# Fitting a nanobody to a strand and a helix

An exposed β-strand offers backbone hydrogen bonds, while a helix lined with small aliphatic residues offers a nonpolar surface to cover. Engaging both takes a loop that lines up with the strand while its side chains fit the surroundings. That is the problem posed by this site on a short subunit dehydrogenase from Actinomycetes.

The target sequence, which may be one domain of the protein: MLPLIWRSAGGRIVNVSSTMGSLADQKDVQSQYYSMVVPAYQASKAAVNSITIGLAKMLAGTTVKVTSVCPGHVQTDLAPGNRVQAPLTADEAAAVVLRAATLPDDAESGTFIDAAGPVRW

The starting nanobody: QVQLQESGGGLVQAGGSLRLSCAASGRTFSLDIMGWFRKAPGKEREFVAAILLSSSKEYYADSVKGRFAFSRDNAKNTVYLQMNSLKPEDTAVYYCVAIEVFIYSYYFISAIAYWGQGTQVTVSS

Structure prediction before any mutation:
């Protein structure tokens, strides 16, 4: 299934990340996330972001869009050990997919977004 | 392969109502989400409403909450968007979208979006 999606004109790859994985926000004293120190969780989400960038480069020249999405402040970001291992609910999957799956065909690939729009890496 | 047929657009005076419909055909058992986006001249395409087909959970853009409502006819694989209290700002081409979702793991999801051709809604003052 994954190879078919990579060849589809309307295919979208959605990687579930978090703003807590933003390296820029981790270093920025003005960020609301500056004081949050949850290293294993933050590192895992930064790794997801790296995968997004790598996949977008591998798929350059296609219409496939690869996006890291932060689902917001919902529980998956608040309890790293517990929530990192929990499967996505239908509501969480729908919210994440709606934003990324409906990007226009001319949109930039290899991006990181949340409900408000672009998030810094 | 999924095909979407929209209908129900037209011209209406402010304060009026329209009901859009979107009939899906083809491999519809694989669909997870149906919804509506709109594109006004000079604006980016924006989200209007969506329904998660498995749970019937509905999502609405803030600009349409309380005025627009979903309904559906499962036997016909059709969703409807009832648009009430229409404003000139609602003038746009409305596109139906259907989304097939593939969940590979907690971290990795993919999707295919199928789009209709659009139906014009014009709200005169």
């Amino acid at each position: 299934m994954l190879p078919l999606i990579w060849r589809s004109a309307g295919g979208r790859i959605v990687n579930v990340s978090s703003t807590m994985g933003s390296l820029a926000d981790q270093k920025d004293v003005q960020s609301q996330y500056y004081s949050m120190v949850v290293p294993a969780y933050q590192a895992s989400k930064a790794a997801v972001n790296s995968i997004t960038i790598g996949l977008a480069k591998m798929l350059a020249g296609t219409t496939v869009k690869v996006t890291s999405v932060c689902p917001g402040h919902v529980q998956t970001d608040l309890a790293p050990g517990n929530r990192v291992q929990a499967p996505l609910t239908a509501d969480e999957a729908a919210a994440v997919v709606l934003r990324a799956a409906t990007l226009p065909d001319d949109a930039e690939s290899g991006t990181f977004i949340d409900a408000a729009g672009p998030v810094r890496w | 392969q999924v095909q979407l047929q929209e209908s129900g657009g037209g011209l209406v005076q402010a304060g009026g109502s329209l009901r859009l419909s979107c009939a899906a055909s083809g491999r519809t058992f694989s669909l997870d989400i149906m919804g509506w986006f709109r594109k006004a001249p000079g604006k980016e395409r924006e989200f209007v409403a969506a329904i998660l087909l498995s749970s019937s959970k509905e999502y609405y853009a803030d600009s349409v909450k309380g005025r627009f409502a979903f309904s559906r006819d499962n036997a016909k694989n059709t969703v409807y968007l009832q648009m009430n209290s229409l404003k000139p700002e609602d003038t746009a081409v409305y596109y139906c979208v259907a989304i097939e979702v593939f969940i590979y793991s907690y971290y990795f999801i993919s999707a295919i979006a199928y789009w209709g051709q659009g139906t014009q809604v014009t709200v005169s003052s």

All structures and outcomes here are model predictions, untested by experiment. Residues are numbered sequentially along each chain, not by an antibody scheme.

Initially, the binder's CDR3 residues Tyr107, Ile109 and Ala111 form backbone hydrogen bonds with target Val16, Val14 and Arg12. Its other loops and framework meet the target helix around Ala94 to Thr102. Each mutant is made from, and compared with, the best binder so far: the incumbent.

## The first stretch of CDR3

The change is Tyr104 to Ile, and the predicted verdict is neutral for binding. Tyrosine rests against target Leu2, whereas isoleucine finds no steady partner, and binder Ile109 loses touch with target Val97. These contacts seem dispensable here, and the incumbent stays.

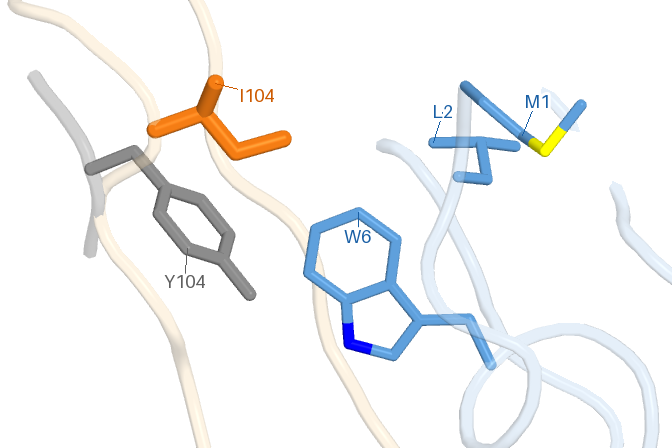
Tyr104 to Ile near target Met1, Leu2 and Trp6, with the old side chain gray, the new one orange and target residues blue. Throughout, dashed lines are the polar contacts of just the one model drawn; the text goes by what most predictions agree on, which may be fewer bonds.

Val101 to Ile appears inconsequential for predicted binding. The longer side chain keeps target Val97 and also reaches Ala93, while binder Tyr104 leaves target Leu2. The exchange brings no clear gain, so valine remains.

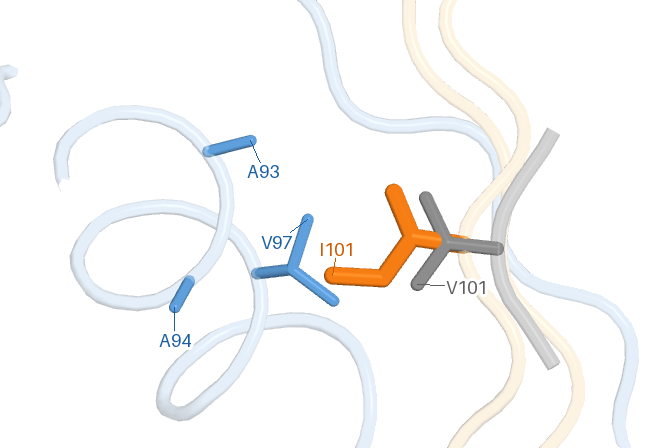
Val101 to Ile beside target Ala93, Ala94 and Val97.

## Along the strand and its flanks

The mutant combining Tyr107 to Glu and Ile109 to Leu is predicted to bind more strongly. Both positions keep their backbone hydrogen bonds. Where tyrosine lies against target Lys45 and Val48, glutamate forms a salt bridge with that lysine. Position 109 trades packing on target Leu88 and Val97 for Val14, and binder Phe108 picks up target Val48.

Charge pairing, leucine's different branching or both could be responsible, since the mutations arrive together. Both pass into the new incumbent.

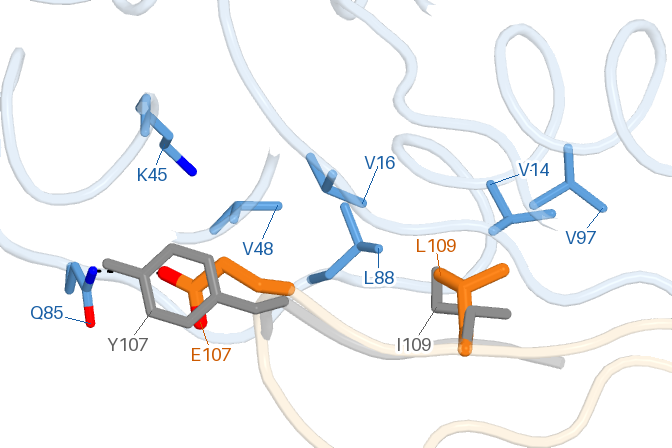
Tyr107 to Glu and Ile109 to Leu, with target residues including Val14, Val16, Lys45 and Val48.

For Phe102 to Trp, the computed verdict is neutral. Phenylalanine only grazes target Leu4, and the larger indole settles against target Ile5. That extra nonpolar contact makes no evident difference, and the mutation is not kept.

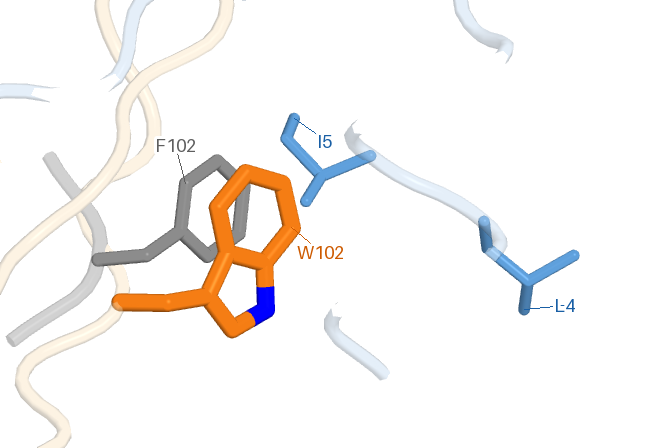
Phe102 to Trp beside target Leu4 and Ile5.

Ala113 to Glu appears highly beneficial to predicted binding. Alanine hardly reaches target Ala101. Glutamate lies against target Gly10 and Arg12, making a backbone hydrogen bond with the glycine and a salt bridge with the arginine.

The pose also shifts: binder Arg45 exchanges its hydrogen bond to the backbone of target Thr102 for a salt bridge with Asp105. Longer strand pairing and the new charge pairs plausibly outweigh some lost packing and the approach of binder Glu44 to the like-charged target Asp106. Glu113 joins the incumbent.

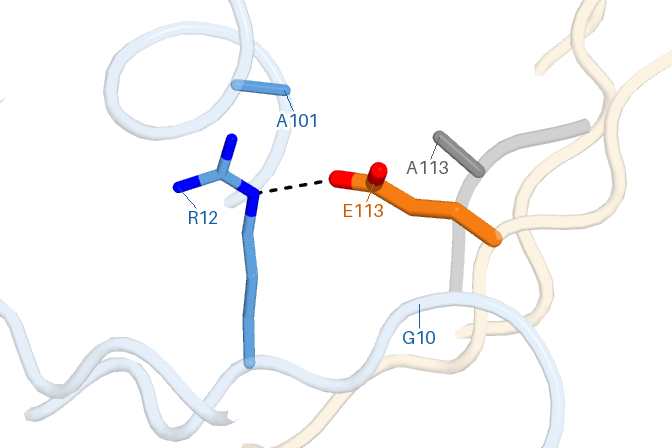
Ala113 to Glu with target Gly10, Arg12 and Ala101.

The Tyr106 to Glu mutant is expected to bind more strongly. Tyrosine hydrogen-bonds to target Gln85 and leans on Gln85 and Ala86, while glutamate sits against Pro87 instead. Binder Phe108 regains target Val48, which it lost in the pose shift, but binder Glu107 gives up its salt bridge with target Lys45. These mixed changes do not readily explain the gain. Glu106 is carried forward.

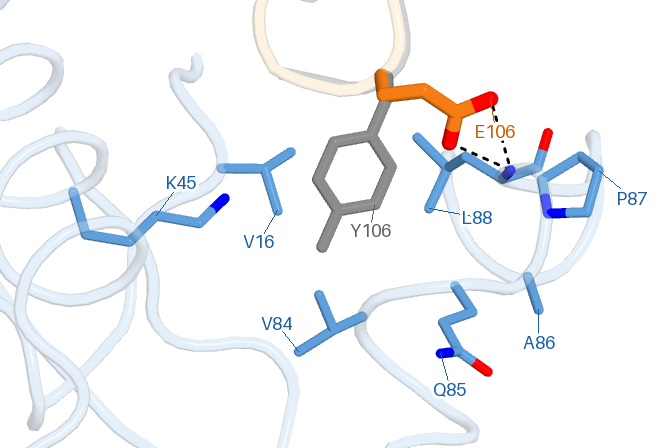
Tyr106 to Glu with target residues including Lys45, Gln85, Ala86 and Pro87.

With Ala111 to Lys, the predicted verdict is strongly destabilizing for binding. Alanine pairs its backbone with target Arg12, but the mutant cannot be placed reliably, so its contacts are unknown. A long, positive side chain may crowd the paired strands or be repelled by that arginine. Alanine stays.

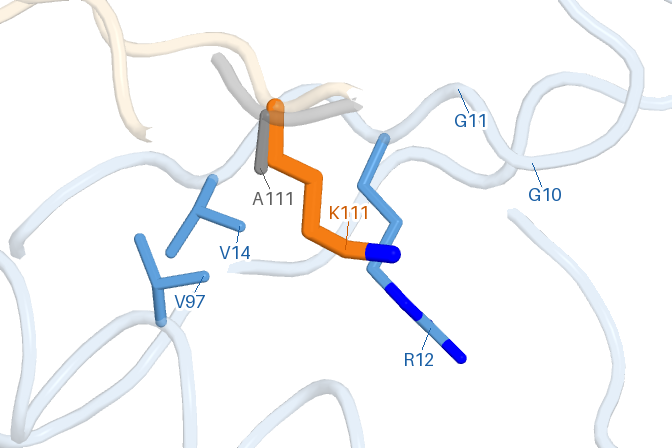
Ala111 to Lys, laid onto the earlier design's pose, with target Gly10, Gly11, Arg12, Val14 and Val97.

## Where strand meets helix

Leu109 to Phe appears severely detrimental to modelled binding. In the incumbent, leucine now nestles among target Val14, Val16, Leu88, Ala93, Val96 and Val97. Phenylalanine keeps those neighbours and the backbone hydrogen bond, so the contacts alone do not account for the drop. A rigid, flat ring may fit this aliphatic pocket poorly even while touching the same residues. Leucine is retained.

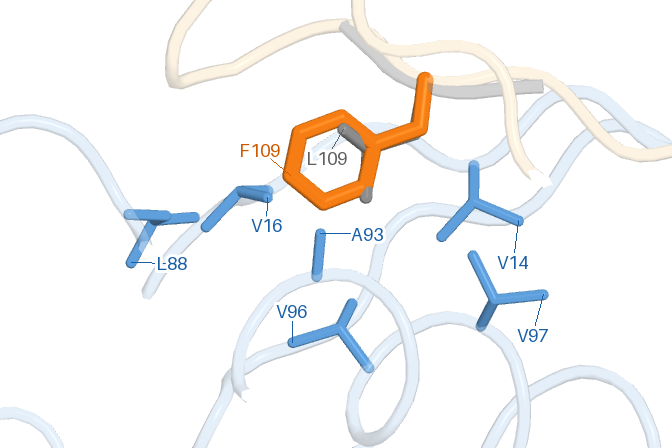
Leu109 to Phe among target Val14, Val16, Leu88, Ala93, Val96 and Val97.

The Val101 to Met mutant is predicted to bind less strongly. Methionine adds target Ala94 to valine's contacts with Ala93 and Val97. Elsewhere, binder Arg45 gains hydrogen bonds to the target backbone but stops packing on Asp105, and binder Phe47 leaves target Thr102. Given the earlier tolerance of isoleucine, this position may prefer a compact, β-branched side chain to a flexible one. The incumbent stands.

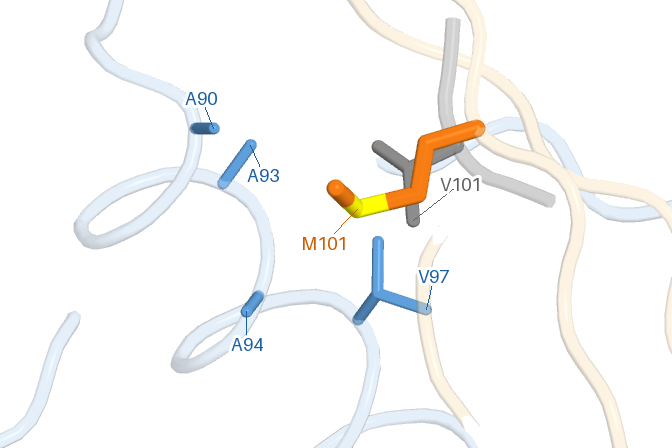
Val101 to Met beside target Ala90, Ala93, Ala94 and Val97.

The change is Asp32 to Arg in CDR1, and the computed verdict is strongly destabilizing for binding. Aspartate only brushes target Ala94, whereas arginine rests on Ala90. Meanwhile, binder Phe37 loses target Ala101, and binder Glu107 and Phe108 both lose target Val48. The local gain seems to come at the expense of seating elsewhere, and aspartate stays.

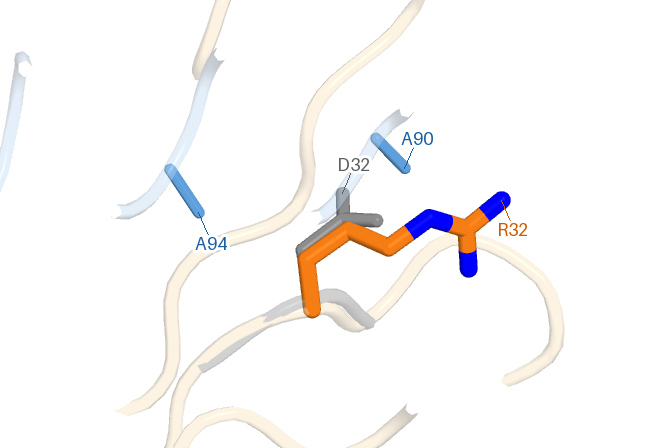
Asp32 to Arg near target Ala90 and Ala94, with the old binder laid onto the new pose.

## Across the CDR3 footprint

Ile103 to Val together with Glu107 to Phe appears detrimental to predicted binding. The shorter valine all but loses target Ala93. Phenylalanine preserves glutamate's backbone bond to target Val16 and its contact with Val48, but binder Phe108 parts from Val48. Either the reduced packing or the removed charge could matter, and neither mutation can be singled out. Both are dropped.

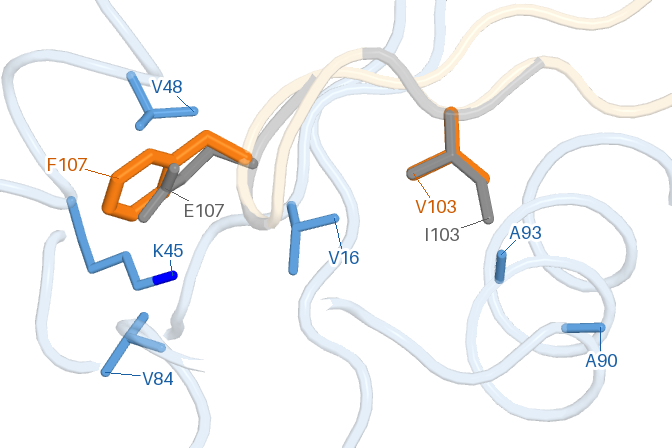
Ile103 to Val and Glu107 to Phe, with target residues including Val16, Lys45, Val48 and Ala93.

The mutant with Glu106 to Tyr and Leu109 to Ile is expected to bind much less strongly. Both mutations restore starting residues. Tyrosine moves from target Pro87 back to Gln85 and Ala86, while isoleucine holds target Val14, Leu88 and Ala93 but misses Val16, Val96 and Val97. Binder Glu113 also loses its backbone bond to target Gly10.

The salt bridge between binder Glu107 and target Lys45 returns without rescuing the mutant, which suggests it is not decisive. The earlier result at 106 points to a cost from tyrosine, and a less filled pocket may add to it. The incumbent is unchanged.

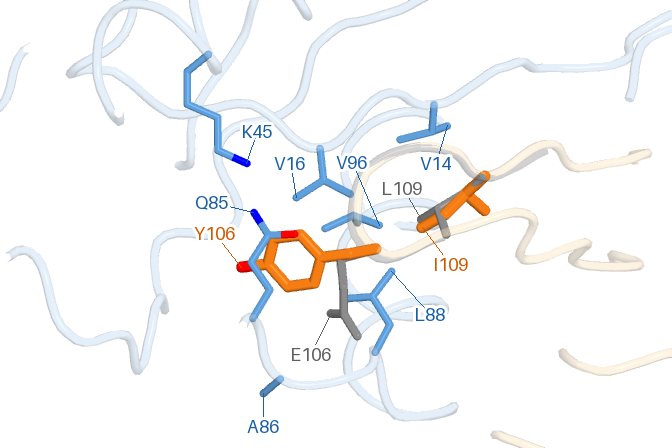
Glu106 to Tyr and Leu109 to Ile, with target residues including Val14, Val16, Gln85, Ala86 and Val96.

For Ile99 to Trp, the predicted verdict is destabilizing for binding. Isoleucine skims target Val97 and Ala101, while tryptophan presses against Leu98 and Ala101. Binder Ile33 gains target Val97, but binder Phe37 loses target Ala101 and Thr102. The indole may be displacing useful framework packing, and it is not adopted.

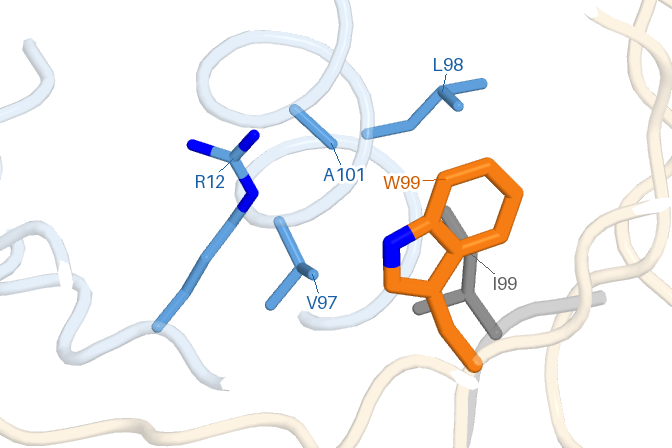
Ile99 to Trp with target Arg12, Val97, Leu98 and Ala101.

Leu109 to Tyr appears detrimental to computed binding. The backbone bond to target Val14 survives, but contacts with Val96 and Val97 disappear, and binder Ile103 leaves target Ala93. Ring shape is again a plausible cause. The hydroxyl alone is an unlikely explanation, since phenylalanine lacks it and suffers a larger penalty. Leucine remains.

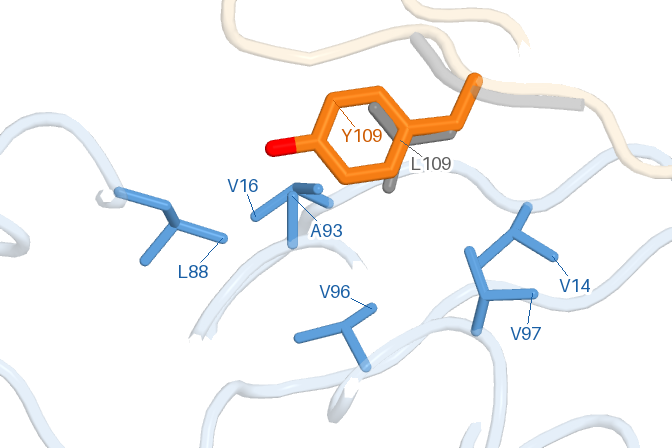
Leu109 to Tyr among target Val14, Val16, Leu88, Ala93, Val96 and Val97.

The Glu106 to Leu mutant is predicted to bind less strongly. Both side chains touch target Pro87, so the contacts offer no explanation. With tyrosine and leucine both trailing glutamate, charge or polarity may be what counts beside this loop. Glutamate is kept.

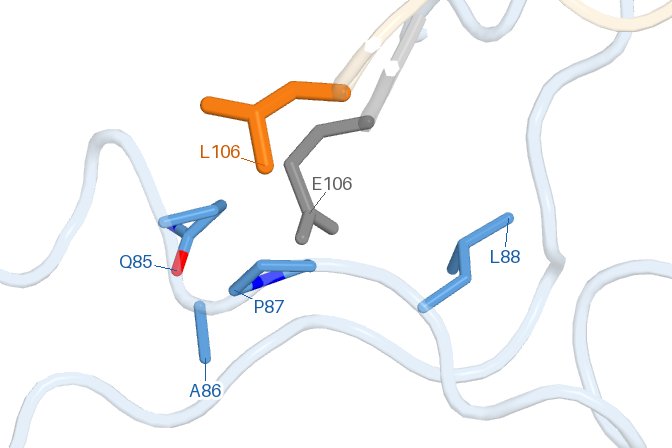
Glu106 to Leu beside target Gln85, Ala86, Pro87 and Leu88.

## The whole interface

The best design carries Tyr106 to Glu, Tyr107 to Glu, Ile109 to Leu and Ala113 to Glu. It is predicted to bind far better than the starting nanobody, with a confidently modelled interface.

Its sequence: QVQLQESGGGLVQAGGSLRLSCAASGRTFSLDIMGWFRKAPGKEREFVAAILLSSSKEYYADSVKGRFAFSRDNAKNTVYLQMNSLKPEDTAVYYCVAIEVFIYSEEFLSAIEYWGQGTQVTVSS

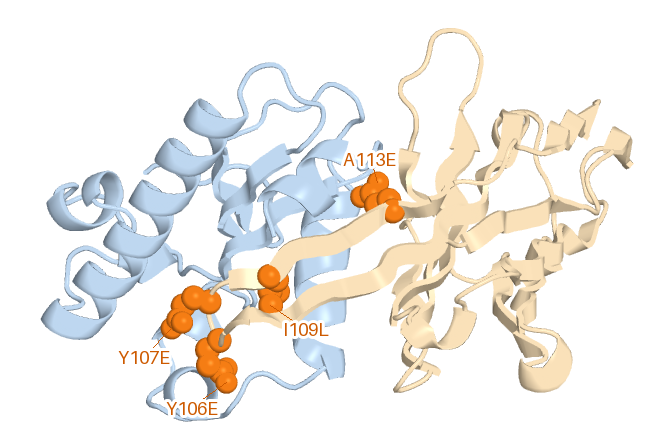
The final complex, with the target pale blue, the binder pale orange and side chains that differ from the start as orange spheres.

The predictions favor a CDR3 that pairs with the target backbone through binder positions 107, 109, 111 and 113. The clearest gain comes from glutamate at 113, facing target Arg12. At 109 they favor leucine in the aliphatic pocket, and at 106 glutamate over tyrosine or leucine. Glutamate also suits 107, though its contribution is never isolated.

Against the target helix, they favor valine or isoleucine at binder position 101, with room for framework Phe37 to stay seated. They disfavor aromatic rings at 109, lysine in place of the small Ala111, and three larger side chains that gain local contacts while disturbing others: arginine at 32, tryptophan at 99 and methionine at 101.